Designing a nanobody against an ArsR family transcriptional regulator

The target is an ArsR family transcriptional regulator from Bacteria candidate phyla.

Target sequence: MLNEVKQLMQSNPHCKVLLNAILGTPYIERQALVKKVGLPAENFEALLKSLEERLIVLELASQAEHSVESRVPKKIYVINPEMEQDIRGILGKS

Starting nanobody, numbered sequentially along the chain: DVQLVESGGGLVQPGGSLRLSCAASESSIANYDMAWYRQGPGEQRELVAVIRTGGNAFYADSVKGRFTISRDNAKNMVYLLMSNLRPEDTAVYYCNRLGGSPWGQGTQVTVSS

This is the structural model for those sequences.
């Protein structure tokens, strides 16, 4: 059900920006997403967490699977593939 | 259309390992990001791992460090090596292009003592 996403988009103008940023750059790294959305860290975290809890946005970890000492795994984001067309429809994307 | 057949599932004990295979036919997978998904009893299907056309892999936190996705474009195959399996990994596992449809029948993985 996508009604909660529609309501969130109406109540938080940055929701549309965040979803469009991920759709436009699948696998976007967290730091790049933060910069594109332009929210203070606490507000960004709350918005992203809300979308993750609804399975709209999925967080994945990049390479460096077993070696903490060599690299910190990068967090990247995609729109849930099962919902992508519905999300694009809500956003009015062509 | 790409046709995908999942195999390699089975019953294993906690801590065990399995290697799932995804055989693609009708079309090459070389130009697609490929993914494994799973669906547990009463749960929504969830994305588990993705391997991009260039070979970069990404994982859900729940399986990071335990699962490894790989691809062999020449054989039109995708694999999921699962290690240190837990009861929570019990699910039907599906292979697909990222964002693709339709779904195959999947392969059942059951982790139980």
């Amino acid at each position: 059900m996508l009604n909660e996403v529609k309501q969130l988009m109406q109540s938080n103008p940055h929701c549309k920006v965040l979803l469009n940023a991920i759709l436009g750059t699948p696998y976007i790294e967290r730091q790049a997403l933060v910069k594109k959305v332009g929210l203070p860290a606490e507000n960004f975290e709350a918005l992203l967490k809300s979308l993750e809890e609804r399975l709209i946005v999925l967080e994945l970890a990049s390479q460096a699977e077993h070696s903490v000492e060599s690299r910190v795994p990068k967090k990247i984001y995609v729109i849930n593939p099962e919902m992508e067309q519905d999300i694009r429809g809500i956003l009015g994307k062509s | 259309d790409v046709q995908l057949v999942e195999s390699g599932g089975g019953l294993v004990q906690p801590g065990g390992s399995l290697r799932l295979s995804c055989a693609a036919s009708e079309s090459s997978i070389a130009n697609y990001d490929m993914a494994w998904y799973r669906q547990g009893p009463g749960e929504q299907r969830e994305l588990v791992a993705v391997i991009r056309t260039g070979g970069n892999a990404f994982y859900a936190d729940s399986v990071k460090g335990r699962f490894t996705i790989s691809r062999d474009n020449a054989k039109n195959m995708v694999y999921l090596l699962m290690s240190n399996l837990r009861p929570e990994d019990t699910a039907v596992y599906y292979c697909n292009r990222l964002g693709g449809s339709p779904w195959g029948q999947g392969t059942q993985v059951t982790v139980s003592s």

All structures and binding outcomes here are computed predictions, with no laboratory measurement behind them.

1. What does A57W do to the starting nanobody? It makes it far less likely to bind, by the model. In the binder's CDR2, Ala57 only grazes the target's Ala61, Ser62 and Gln63, and with tryptophan in its place the model finds no reliable way to dock the two proteins. A light contact need not mean there is space to fill, and the large indole ring probably does not fit. The starting design remains the parent sequence.

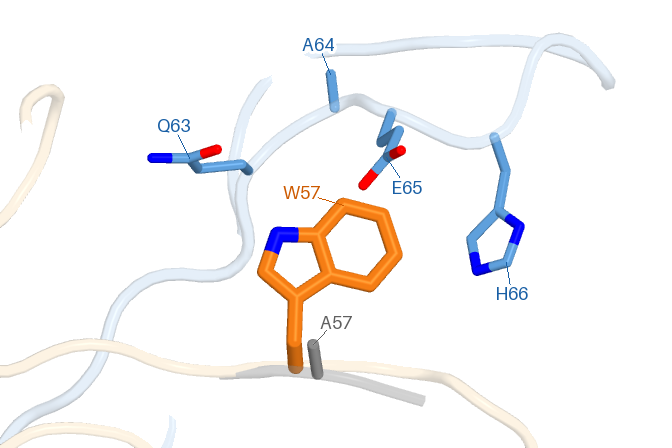
A57W is shown beside the target's Gln63, Ala64, Glu65 and His66, with the old side chain in gray, the new one in orange and target residues in blue. Dashes in these pictures mark polar contacts in a single prediction; the discussion ignores those that don't recur across predictions.

2. How does the CDR2 pair R52D/A57S fare? It ranks lower and is dropped. The binder's Arg52 lies against the target's Tyr27, which the shorter aspartate hardly reaches, while Ser57 keeps alanine's faint contact with the target's Ala61, Ser62 and Gln63. Elsewhere, binder Asp61 gains a salt bridge to target Lys75, and binder Lys64 meets target Pro73. The new negative charge near Tyr27 or the hydroxyl at position 57 could be the cost, but this round cannot separate them.

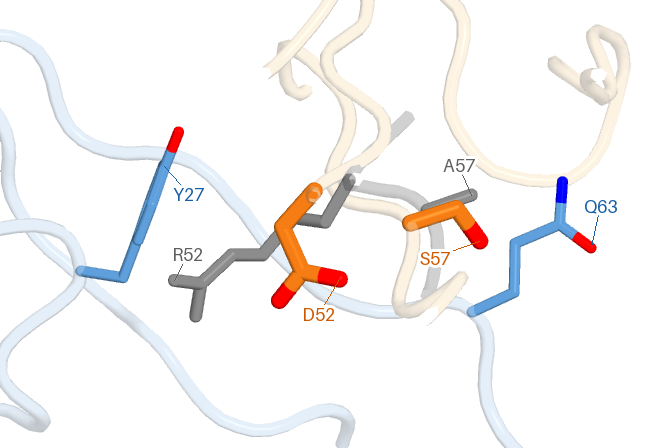
A57S and R52D are shown with the target's Tyr27 and Gln63.

3. What happens with D33N/F58L/Y59L? Predicted binding is greatly reduced, and the parent sequence stays. In the parent, Asp33 of CDR1 hydrogen-bonds to the target's Tyr27, and Phe58 of CDR2 covers the target's Tyr27, Leu60, Ala61, Ser62 and Ile76. The backbone of binder Tyr59 pairs with that of target Ala61. The variant has no dependable placement to compare with these contacts. Leucine may cover the patch less well than a flat ring, though any of the three changes could contribute.

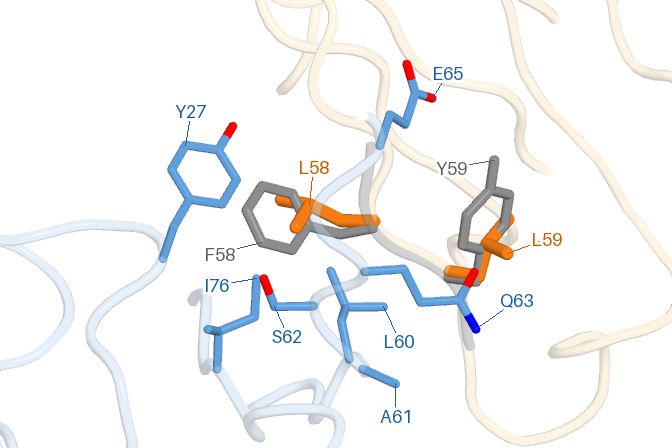
F58L and Y59L appear among the target's Tyr27, Leu60, Ala61, Ser62, Gln63, Glu65 and Ile76.

4. Does L98F, in CDR3, make a difference? Yes, it gives a better predicted binder. The binder's Leu98 rests only against the target's Pro81, whereas Phe98 keeps that contact and also reaches the target's Tyr27, Leu58 and Val78. The broad, nonpolar ring seems to suit this hydrophobic cluster, enough to outweigh a lost contact between binder Leu47 and target Leu58. Since it is the only change, L98F earns the credit, and it joins the parent sequence.

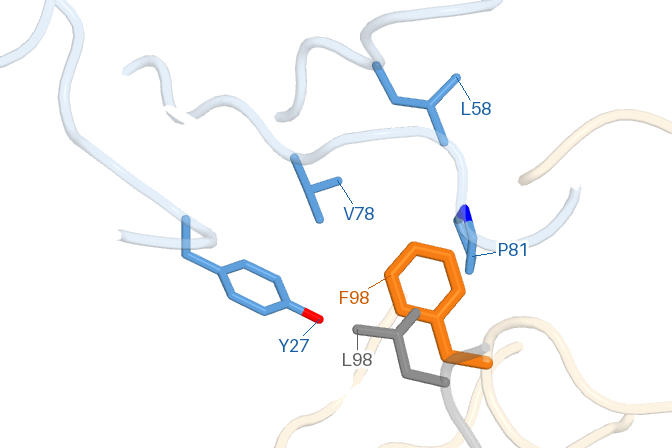
L98F is shown with the target's Tyr27, Leu58, Val78 and Pro81.

5. What about F98H at the same position? The design ranks lower, so Phe98 stays. Histidine touches the target's Pro26 and Tyr27 but gives up its Leu58, Val78 and Pro81, and the nanobody shifts. The binder's Tyr37 and Arg45 now meet the target's Pro81 and Glu82, respectively. Meanwhile binder Asp33 trades its hydrogen bond to target Tyr27 for simple contact, and binder Phe58 loses touch with that tyrosine. A smaller, more polar ring appears to be a poorer match for the hydrophobic cluster.

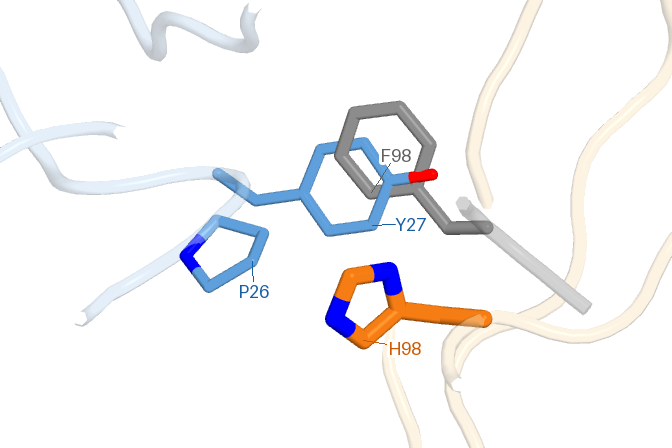
F98H is shown with the target's Pro26 and Tyr27, the old binder laid onto the new pose.

6. Where does D33L/R52V/G99M leave the design? It ranks far below the parent sequence and is discarded. In the parent, Asp33 and Arg52 both engage the target's Tyr27, and Gly99 just brushes the target's Pro81. With all three replaced by hydrophobic residues, no credible complex emerges. Leucine cannot make the side-chain hydrogen bond of aspartate, and methionine may crowd CDR3, but both explanations are inferences.

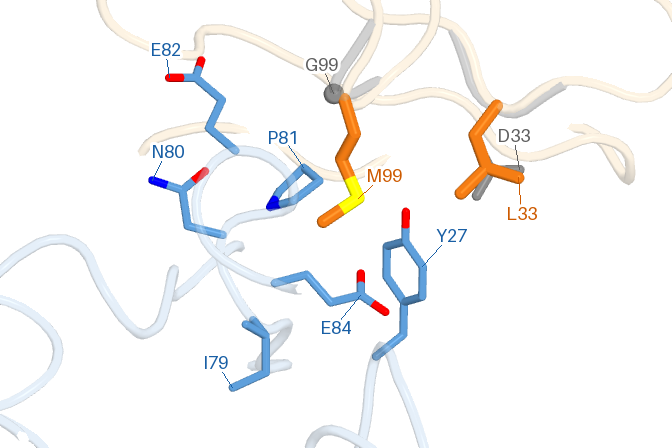
G99M and D33L are overlaid on the earlier design's pose, near the target's Tyr27, Ile79, Asn80, Pro81, Glu82 and Glu84.

7. How does the model respond to F58Y/Y59L? Predicted binding is improved, and both changes are carried forward. The binder's Tyr58 keeps the ring contacts with the target's Tyr27, Leu60, Ser62 and Ile76 and adds Ala61. Binder Leu59, like the tyrosine before it, leans on target Gln63 and hydrogen-bonds to target Ala61 through the backbone, which needs no particular side chain. Gln63 also gains a backbone hydrogen bond with binder Ala57 and nestles against that residue and binder Thr68. The gain belongs to the pair, but it suggests that Y59L was not the main trouble in round 3.

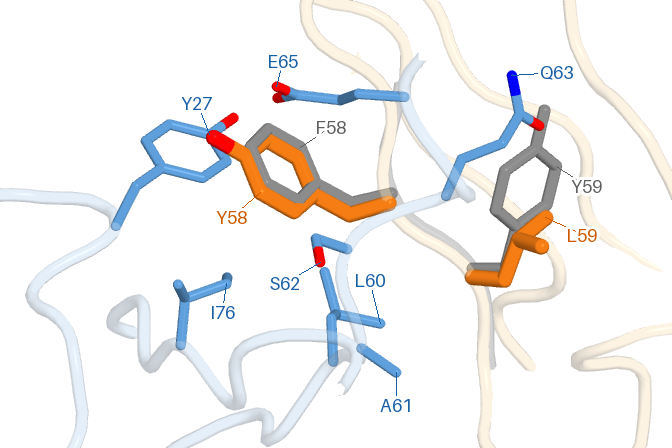
F58Y and Y59L appear with the target's Tyr27, Leu60, Ala61, Ser62, Gln63, Glu65 and Ile76.

8. What is the effect of A57L on this parent sequence? The result is a much poorer predicted binder, and alanine is kept. The binder's Ala57 sits against the target's Gln63, their backbones hydrogen-bonded, and with leucine the model can no longer place the nanobody with any certainty. As with tryptophan in round 1, the likely reason is that two closely paired backbones leave little room for a bulky side chain.

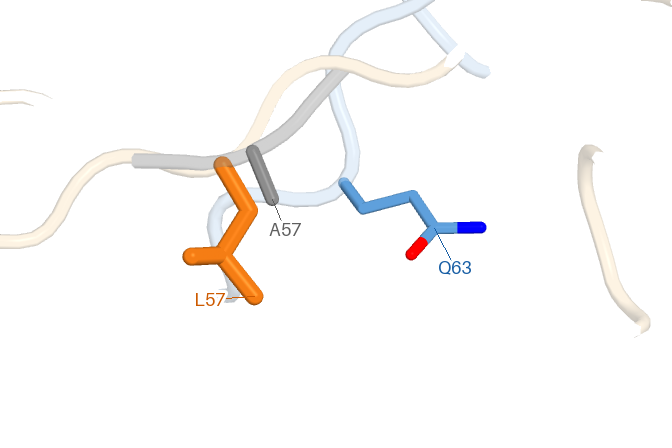
A57L is shown next to the target's Gln63.

9. What comes of changing three neighbours at once, with A57K/Y58A/L59F? The nanobody becomes far less likely to bind, by the model, and none of the changes is kept. In the parent, this stretch bonds to the backbone of the target's Ala61 and Gln63 and lays a ring across the patch around the target's Leu60 and Ile76. The variant yields no trustworthy complex. Lysine plausibly crowds position 57, while alanine removes the ring at 58, and the part played by Phe59 is unknown.

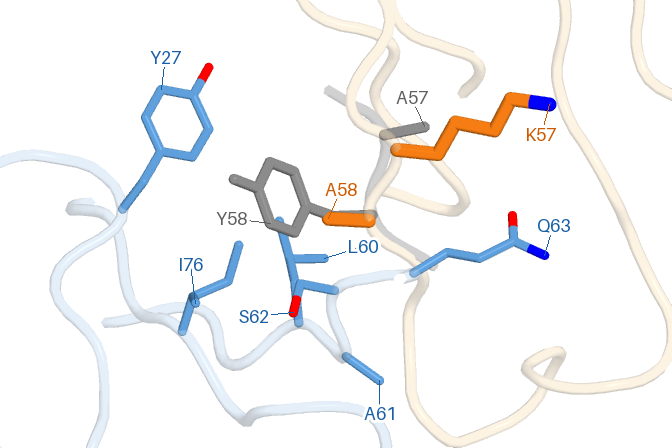
Y58A and A57K are shown with the target's Tyr27, Leu60, Ala61, Ser62, Gln63 and Ile76.

10. How does D33Y/R52L/N56Y compare with the parent sequence? It ranks much lower and is set aside. The binder's Asn56 has no consistent contact to lose, but its Asp33 hydrogen-bonds to the target's Tyr27 and its Arg52 lies against the same residue. The model cannot settle on a bound arrangement for the variant. As in round 6, both of these partners of Tyr27 are replaced together, which makes them suspects without clearing N56Y.

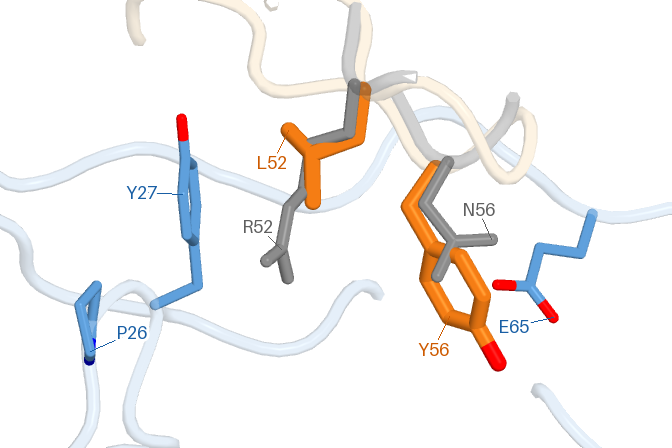
N56Y and R52L are overlaid on the earlier design's pose, with the target's Pro26, Tyr27 and Glu65.

11. Does D33Y/Y58M alter the prediction? Yes, predicted binding falls sharply, and the parent sequence stands. The changes remove the binder's carboxylate that bonds to target Tyr27, along with the ring that spans the target's Tyr27, Leu60, Ala61, Ser62 and Ile76, and no convincing docking remains. Methionine is hydrophobic but flexible, so it may be a poor stand-in for a rigid ring. Tyrosine may also be too large for position 33.

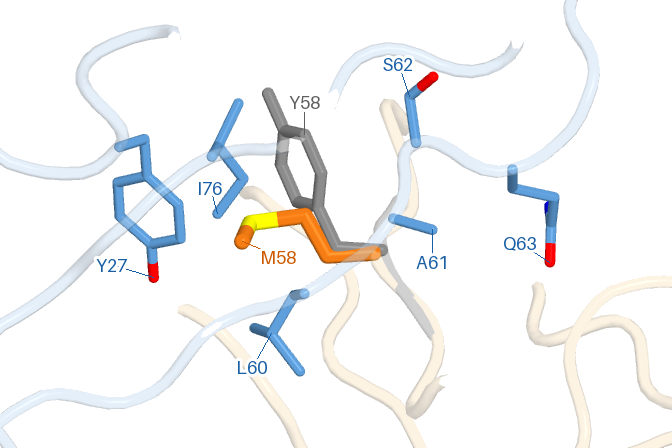
Y58M is overlaid on the earlier design's pose, among the target's Tyr27, Leu60, Ala61, Ser62, Gln63 and Ile76.

12. What follows from A30R/R52S/A57G? The design is more likely to bind, by the model, and becomes the parent sequence. Binder position 30 makes no lasting contact before or after. Ser52 only skims the target's Tyr27, where arginine lay against it, and Gly57 keeps the backbone hydrogen bond to target Gln63 without alanine's packing. Binder Asp33 now presses against target Tyr27, and binder Val50 against target Leu60. However, binder Tyr58 loses target Ala61, and a salt bridge between binder Asp61 and target Lys75 disappears. Smaller residues may let CDR2 settle more comfortably, but the contacts do not clearly explain the gain or single out one change.

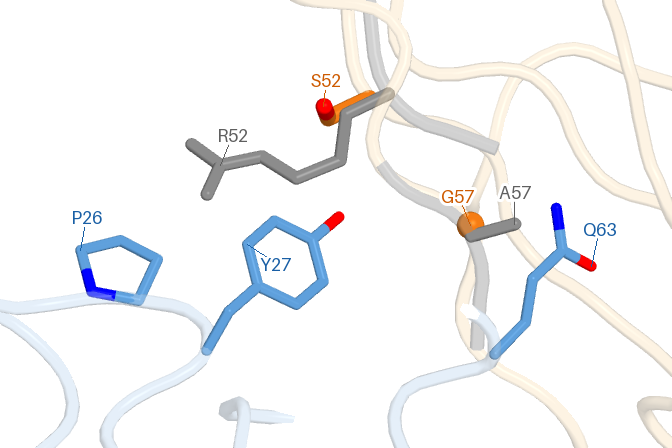
A57G and R52S are shown with the target's Pro26, Tyr27 and Gln63.

13. How does Y58K/F98Y turn out? It is a far poorer predicted binder and goes no further. The parent's Tyr58 covers the target's Leu60, Ser62 and Ile76, its Phe98 covers the target's Leu58, Val78 and Pro81, and both touch target Tyr27. The variant cannot be positioned reliably. Lysine brings a charge to one largely nonpolar patch and tyrosine a hydroxyl to the other, and either could be costly to bury.

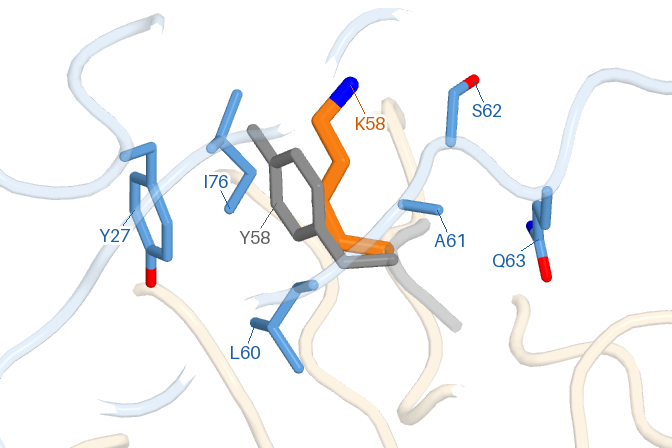
Y58K appears with the target's Tyr27, Leu60, Ala61, Ser62, Gln63 and Ile76.

14. What does the model make of D33N/Y58P/G99K? It ranks the variant far lower, leaving the parent sequence as it is. In the parent, Asp33 and Tyr58 both hold the target's Tyr27, while Gly99 lightly touches the target's Pro81 and Glu82. Lysine might seem a natural partner for that glutamate, but there is no well-defined complex in which to look for a salt bridge. Proline removes the aromatic ring and may also distort the binder's backbone between the hydrogen bonds at positions 57 and 59, though its effect is not isolated.

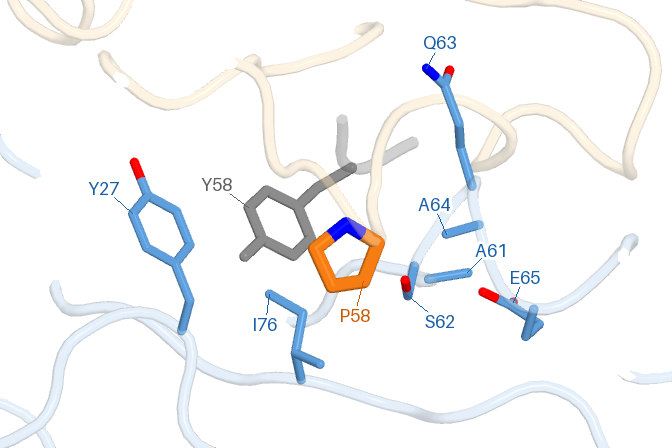
Y58P is overlaid on the earlier design's pose, with the target's Tyr27, Ala61, Ser62, Gln63, Ala64, Glu65 and Ile76.

15. What does D33G do by itself? Predicted binding is reduced, so Asp33 is retained. Aspartate both hydrogen-bonds to the target's Tyr27 and lies against it, whereas glycine scarcely reaches it. The binder's Tyr37, Leu47 and Ser52 pick up contacts with the target's Pro81, Leu58 and Tyr27, respectively, while binder Phe98 loses target Leu58. This single change indicates that the Asp33 side chain contributes, probably through its hold on Tyr27, although the modelled complex can form without it.

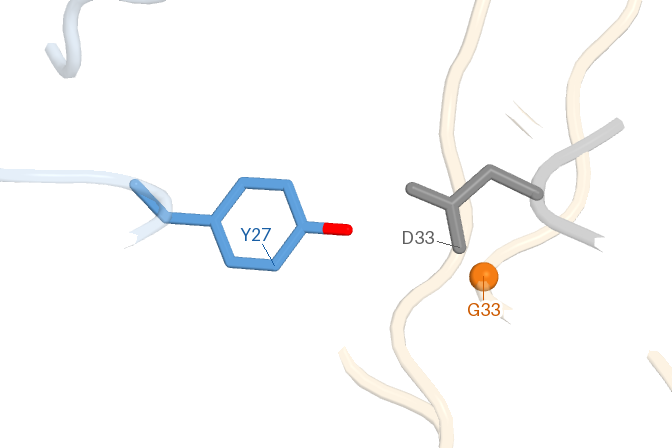
D33G is shown beside the target's Tyr27.

16. Where does G57I/Y58N rank? It falls far below the parent sequence, and neither change is adopted. The parent's Gly57 pairs with the backbone of target Gln63, and its Tyr58 spreads over the target's Tyr27, Leu60, Ser62 and Ile76. The model offers no secure placement for the variant. Branched isoleucine probably crowds position 57, and small, polar asparagine is unlikely to replace the ring, so there are two plausible causes.

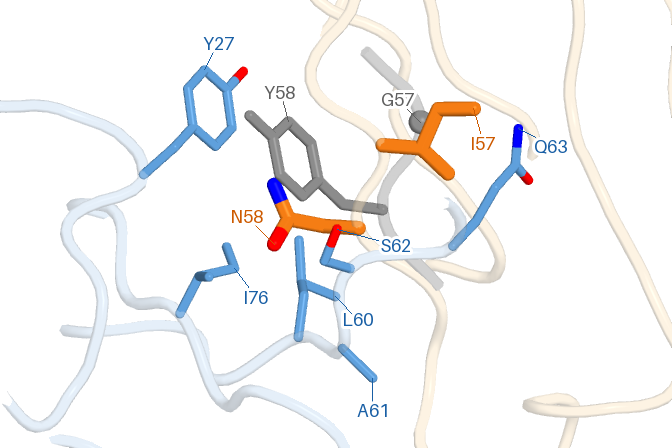
Y58N and G57I are overlaid on the earlier design's pose, with the target's Tyr27, Leu60, Ala61, Ser62, Gln63 and Ile76.

The best design overall comes from round 12. It carries A30R/R52S/A57G/F58Y/Y59L/L98F, ranks far higher than the starting nanobody, and has an interface that the model predicts with confidence.

Final sequence: DVQLVESGGGLVQPGGSLRLSCAASESSIRNYDMAWYRQGPGEQRELVAVISTGGNGYLADSVKGRFTISRDNAKNMVYLLMSNLRPEDTAVYYCNRFGGSPWGQGTQVTVSS

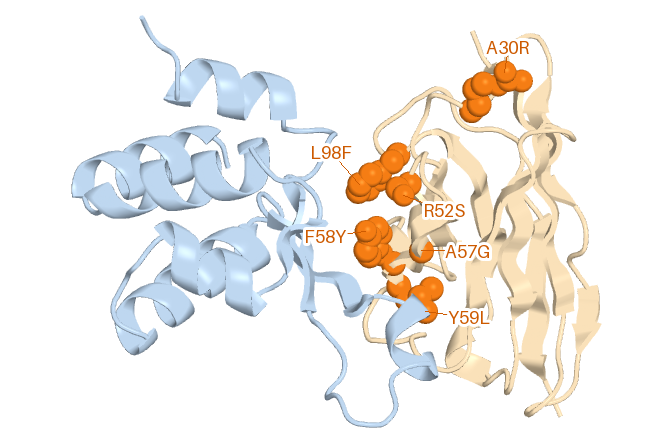
The whole final complex is shown with the target in pale blue, the binder in pale orange and the side chains that differ from the start as orange spheres.

Against this target, the predictions favor a binder that surrounds the target's Tyr27 and covers the nonpolar patches beside it with two aromatic rings. At binder position 98, phenylalanine reaches the target's Leu58, Val78 and Pro81 and outranks both leucine and histidine. At binder position 58, tyrosine or phenylalanine covers the target's Leu60, Ser62 and Ile76. Every design without an aromatic ring there ranks far lower, though each also carries other changes. Binder position 33 is best left as aspartate, which hydrogen-bonds to Tyr27, and the binder's Leu47 and Val50 add hydrophobic contact with target Leu60.

The predictions also favor close backbone pairing, from binder positions 57 and 59 to the target's Gln63 and Ala61, supported by the binder's Ile69 and Lys64. Position 57 calls for a very small residue, glycine or alanine, while position 59 accepts leucine or tyrosine and position 52 can do without arginine. The things to avoid are bulk at 57, loss of the ring at 58, a polar ring at 98 and replacement of Asp33.